The starting design is a helical minibinder modelled against a bacterial single-stranded DNA-binding protein. All structures are predicted, and every change in binding comes from a computer's assessment of those structures, not from measurement.

Target: MASDNQITIVGNLTDDPELRYTANGAAVANFRVAYSTRIRDAAGNWTDGDTSFFTINCWRSLAENAAETLTRGSRVVVTGRLKQRSWENQEGEKRTVVEIEADDLGPSLKWATASVTKTSRSSSASSGGDWGAAVAAPVGASTDNEETPLDAG

Starting design: SMNIEELMGKALNKFFEKNPDADEEKIDTFAFSALNYLEHMGLEGKSLKELKELVEEAARLMRMGVPEEEIEEFLEILKEVLEEDLRQ

Backbone model:
């Protein structure tokens, strides 16, 4: 766990993520995610209940990857830190704003499939050598022609 | 010392006094997204000039669909509130 106030939500993007860069070159992306509850109607059928919206902020490579991966309507799983702010207006009413600073996210696979392309910007890309630790094994001795890629570069 | 959350609340109140028809939820969301950006970048040790520059960048990055005219007015108000706080 990265911090207190960890939360996970699932929902659909209301618009494409907006990717922007700070003056120092750090990427930031924002978007909103709609979440609807499911309730039973009088006939016993499941239907949509209340809809909530969460503002999601992503930073650095996560922002770039989110903007490249997600579009309006995409279903996403987001985990991150809940940021809640409150203040009192002139009438003495307490107003509250809630956002999620994303730690990680991905497309929901409940109703869809996805292709994943690794990026080369992190040390996690270099851990592919652990997969190669078994490369000396005679696994390639199989000649079943299970590999049928064309040799195009 | 500076309590940026309290100053943001003051700025919001001043803004709504001048713009009673503004969309409260949209402006609140924008203002506190900007505050979260400011805290992400770090406020400690910054001069008034540097704080104003960070506020301008936050507004550019965290628009949240607020009309540009309203963003510009809110920025001027927040800069005034920051300036007043430092004089105390």
């Amino acid at each position: 766990m990265a911090s207190d106030n960890q939360i996970t939500i699932v929902g659909n993007l209301t618009d494409d993520p907006e990717l922007r860069y700070t003056a120092n070159g750090a990427a930031v992306a924002n978007f909103r995610v709609a979440y609807s509850t499911r309730i039973r109607d009088a006939a016993g059928n499941w239907t949509d209940g209340d809809t909530s919206f969460f503002t999601i902020n992503c930073w650095r490579s996560l922002a770039e990857n989110a903007a490249e991966t997600l579009t309006r309507g995409s279903r996403v799983v987001v985990t991150g830190r809940l940021k809640q702010r409150s203040w009192e207006n002139q009438e003495g009413e307490k107003r509250t704003v809630v956002e999620i600073e994303a730690d990680d996210l991905g497309p929901s696979l409940k109703w869809a499939t996805a292709s994943v392309t690794k990026t080369s910007r992190s040390s996690s890309a270099s851990s592919g050598g652990d997969w190669g630790a078994a490369v000396a094994a005679p696994v390639g001795a199989s000649t079943d022609n299970e590999e049928t890629p064309l040799d195009a570069g | 010392s500076m309590n940026i959350e309290e100053l943001m609340g003051k700025a919001l109140n001043k803004f709504f006094e001048k713009n009673p028809d503004a969309d409260e939820e949209k402006i609140d969301t924008f203002a506190f997204s900007a505050l979260n950006y400011l805290e992400h970048m770090g406020l400690e040790g910054k001069s008034l000039k540097e704080l104003k520059e960070l506020v301008e960048e936050a507004a550019r990055l965290m628009r949240m669909g607020v009309p540009e005219e309203e963003i510009e007015e809110f920025l001027e108000i927040l800069k005034e509130v920051l300036e007043e706080d430092l004089r105390q």

The binder's second helix lies across the target's strands, meeting Arg85, Trp87, Arg95 and Glu99 along one stretch and Trp59 farther on. The first helix also touches target Arg85 and Trp87, while the third reaches target Arg20, Thr22 and Ala23. Each round alters the binder, starting from the parent, the best design so far.

Round one puts tyrosine in place of Met8 and asparagine in place of Phe32, and predicted affinity rises. Met8 had no steady contact, whereas Tyr8 packs against target Arg85 and Trp87. Asn32 gives up phenylalanine's contact with Trp87 but still touches target Val97 and Arg85, adding a hydrogen bond to the arginine. The substitutions may be complementary, one supplying a ring as the other turns polar. Both carry forward.

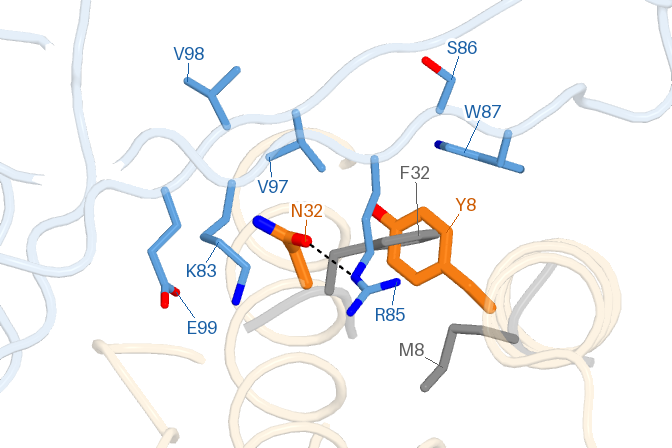
Tyr8 and Asn32 near target Arg85, Trp87 and Val97, with old side chains gray, new ones orange and target residues blue. In every panel, a dashed line is a polar contact in that particular model; some don't hold up in repeat predictions, and the text doesn't count them.

With valine in place of Leu12 and alanine in place of Ser33, round two leaves predicted affinity about the same. Valine loses leucine's packing on target Trp87, and alanine cannot keep serine's hydrogen bond to target Glu99. New contacts elsewhere, including binder Ala31 against Trp87, may compensate. The parent stays.

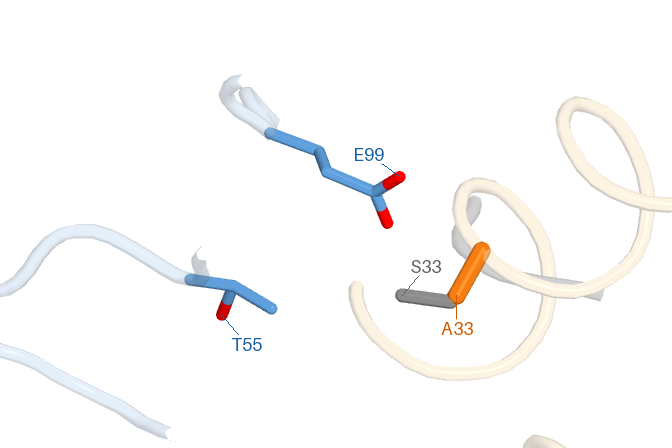
Alanine in place of Ser33, beside target Thr55 and Glu99.

Round three brings glycine in place of Asp28 and phenylalanine in place of Tyr37, and predicted affinity rises. Asp28 hydrogen-bonded to target Trp87 and packed against it and Val97; glycine only grazes them. Phe37 keeps tyrosine's contacts with target Thr22 and Trp59, and binder Asn32 gains a hydrogen bond to the backbone of target Lys83. Removing a charge and a hydroxyl may lower the cost of shedding water, though the contacts alone do not settle this. This becomes the parent.

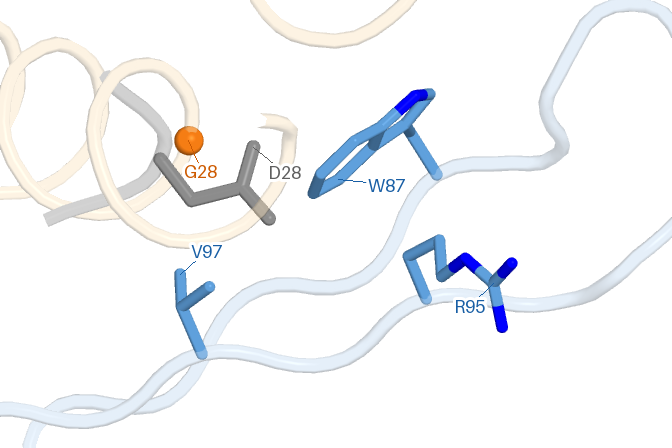
Glycine in place of Asp28, near target Trp87, Arg95 and Val97.

Tryptophan in place of Phe37 and aspartate in place of Glu57 make predicted affinity fall in round four. The larger ring meets the same target residues, Thr22 and Trp59. The shorter acid loses glutamate's packing on target Thr22 and its hydrogen bond to the Ala23 backbone. Binder Leu61 also loses contact, suggesting that the third helix sits less snugly.

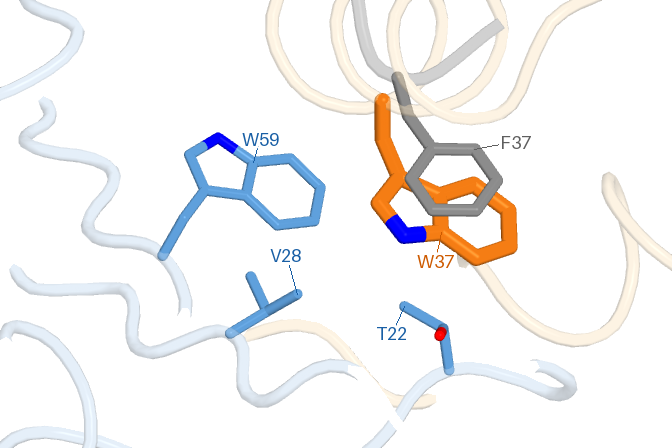
Tryptophan in place of Phe37, among target Thr22, Val28 and Trp59.

Round five tries methionine in place of Glu57 and isoleucine in place of Met64, and predicted affinity is essentially unchanged. Met57 forfeits the backbone hydrogen bond but packs on target Thr22 and Ala23. Ile64 keeps methionine's contacts with target Asn30, Phe31 and Arg32 and adds Thr55. Packing may offset the missing bond, but neither substitution is kept.

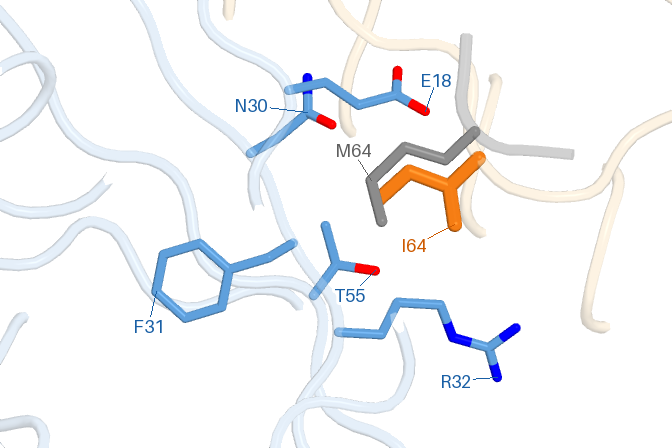
Isoleucine in place of Met64, by target Asn30, Phe31, Arg32 and Thr55.

When round six puts leucine in place of both Ser33 and Arg63, predicted affinity falls sharply. The model finds no reliable placement for the binder, so new contacts cannot be read. Arg63 had no steady partner, while Ser33 hydrogen-bonded to target Glu99, where a bulky nonpolar group plausibly fits poorly.

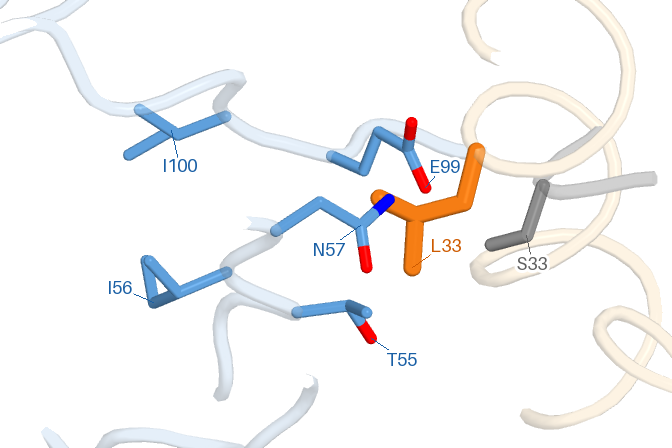
Leucine in place of Ser33, laid onto the parent's pose near target Thr55, Asn57 and Glu99.

In round seven, isoleucine in place of Asn32 and leucine in place of Glu57 bring a steep fall in predicted affinity. Ile32 still packs on target Arg85 and Val97, but cannot make asparagine's hydrogen bonds to Arg85 and the Lys83 backbone. Leu57 loses hold of target Thr22 and Ala23. Either loss could matter.

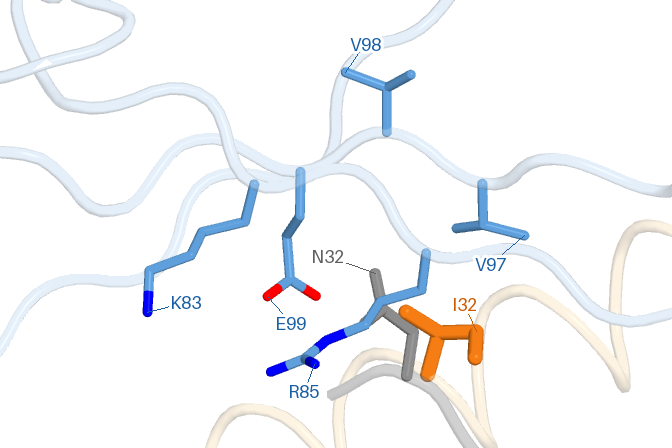
Isoleucine in place of Asn32, near target Lys83, Arg85 and Val97.

Round eight has aspartate in place of Glu5 and valine in place of Leu61, and predicted affinity rises. Asp5 retains the salt bridge to target Arg85 with less packing. Val61 stays on target Arg20 but leaves Thr22, and binder Met62 now meets target Asn57. Shorter side chains may let the binder settle better, although the contacts offer no clear explanation. Both join the parent.

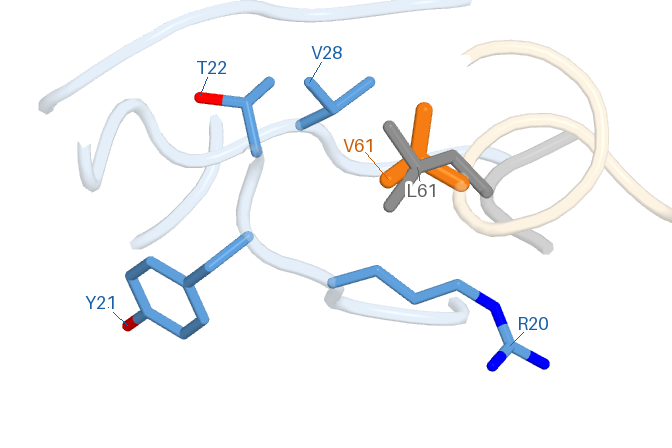
Valine in place of Leu61, near target Arg20 and Thr22.

With threonine in place of Glu24 and valine in place of Met41, predicted affinity falls in round nine. Thr24 still touches target Trp87, but lacks glutamate's salt bridge to Arg95 and hydrogen bond to Asn89. Val41 no longer reaches target Trp59 as methionine did. Both residues also favor helices less, which may add to the cost.

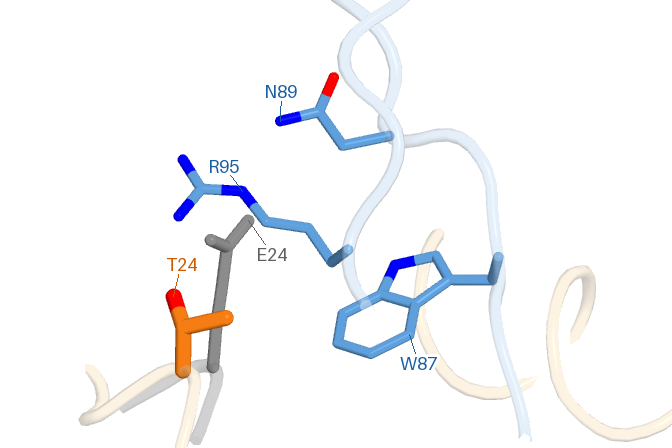
Threonine in place of Glu24, beside target Trp87, Asn89 and Arg95.

Round ten introduces glutamine in place of Glu17 and leucine in place of Glu24, and predicted affinity falls. Gln17 packs on target Gln90, which glutamate only brushed. Leu24 preserves packing on target Trp87 but neither polar link, suggesting that nonpolar contact is not enough here.

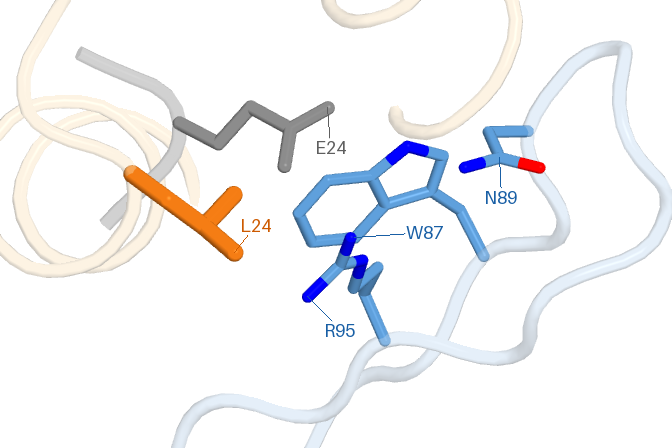
Leucine in place of Glu24, beside target Trp87, Asn89 and Arg95.

Aspartate in place of Gly28 and lysine in place of Asn36 send predicted affinity down sharply in round eleven. No trustworthy binding arrangement emerges. Earlier parents accommodated Asp28, so suspicion rests more on Lys36. Asparagine hydrogen-bonded to target Arg85 and Glu99, whereas lysine would bring a longer, positive side chain near target Lys83 and Arg85.

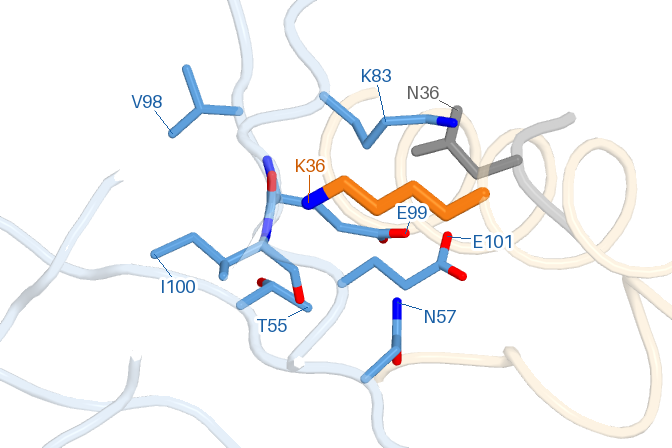
Lysine in place of Asn36, laid onto the parent's pose near target Lys83, Glu99 and Glu101.

Round twelve puts arginine in place of Ile4 and asparagine in place of Glu24, and predicted affinity falls. Ile4 only skimmed target Arg85; Arg4 sets a like charge beside it, and binder Asp5 loses its salt bridge there. Asn24 touches target Trp87 but no longer bonds to Asn89 or Arg95. Both sites probably suffer electrostatically.

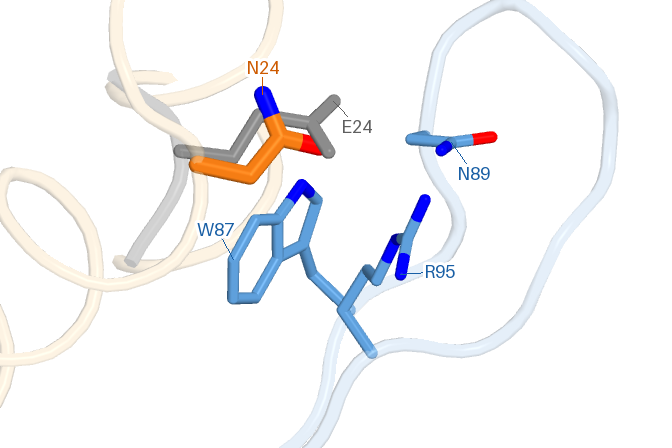
Asparagine in place of Glu24, beside target Trp87, Asn89 and Arg95.

For round thirteen, leucine in place of Ser33 and methionine in place of Glu57 give a large fall in predicted affinity. Leu33 loses the hydrogen bond to target Glu99, Met57 keeps none of glutamate's contacts, and binder Met62 and Met64 lose packing. Met57 was tolerated in round five, while both Leu33 variants fare badly, making leucine the likelier cause.

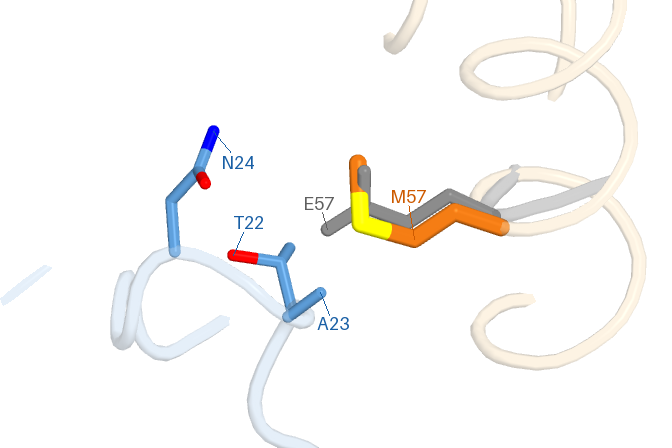
Methionine in place of Glu57, near target Thr22, Ala23 and Asn24.

Round fourteen tests glutamine in place of Glu24 and threonine in place of Glu57, and predicted affinity falls. Gln24 packs on target Trp87 and hydrogen-bonds to Asn89 and Arg95, but without a charge it forms no salt bridge. Thr57 loses contact with target Thr22 and Ala23, so the fall cannot be assigned to charge alone.

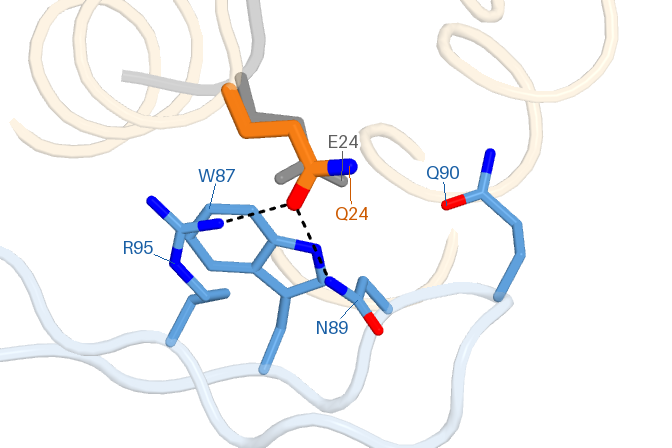
Glutamine in place of Glu24, near target Trp87, Asn89 and Arg95.

With arginine in place of Tyr8 and leucine in place of Glu39, predicted affinity falls steeply in round fifteen. Arg8 trades tyrosine's packing on target Arg85, Ser86 and Trp87 for a hydrogen bond to the Ser86 backbone. Leu39 loses glutamate's salt bridges to target Lys83 and Arg85. Adding a positive charge and removing a negative one probably suits this basic patch poorly.

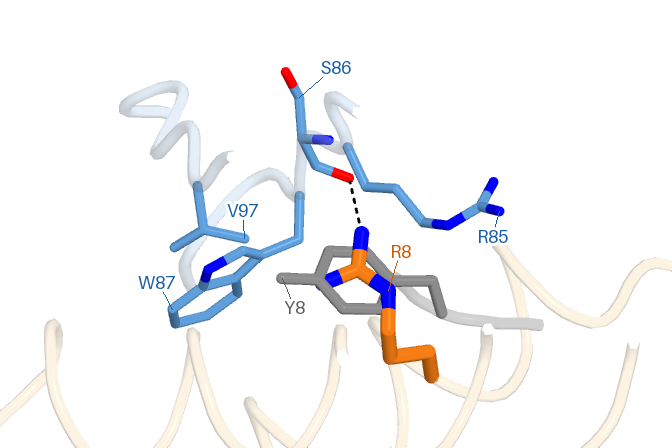
Arginine in place of Tyr8, near target Arg85, Ser86 and Trp87.

The best design is that of round eight, carrying Asp5, Tyr8, Gly28, Asn32, Phe37 and Val61. Its predicted affinity is far above the start's, and its interface is modelled with confidence.

Final design: SMNIDELYGKALNKFFEKNPDADEEKIGTFANSALNFLEHMGLEGKSLKELKELVEEAARVMRMGVPEEEIEEFLEILKEVLEEDLRQ

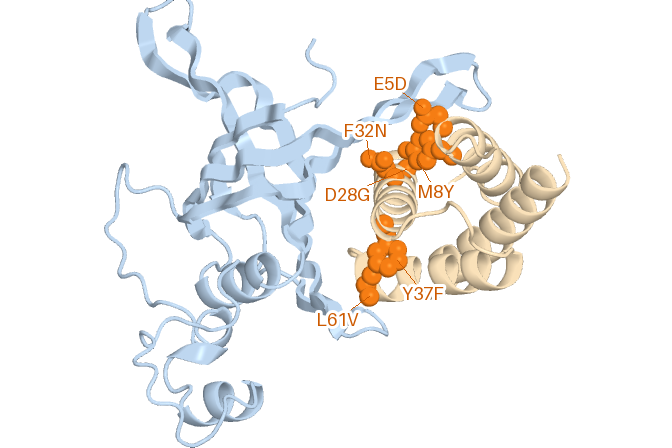
The final complex, with the target pale blue, the binder pale orange and side chains that differ from the start as orange spheres.

Because substitutions came in pairs, individual preferences remain inferences. The predictions favor a binder that surrounds target Trp87 with Tyr8, Leu12 and Phe16, and covers target Trp59 with Phe37, His40 and Met41. They favor acids at binder positions 5 and 39 for the target's Arg85 and Lys83 patch, and glutamate at 24 for target Arg95. Binder positions 32 and 36 suit compact hydrogen-bonding side chains, 28 and 33 suit small ones, and 57 suits one long enough to reach target Thr22 and Ala23. The predictions discourage positive charge near target Arg85, bulk at binder position 33, and nonpolar replacements that break the polar network around target Lys83, Arg85 and Arg95.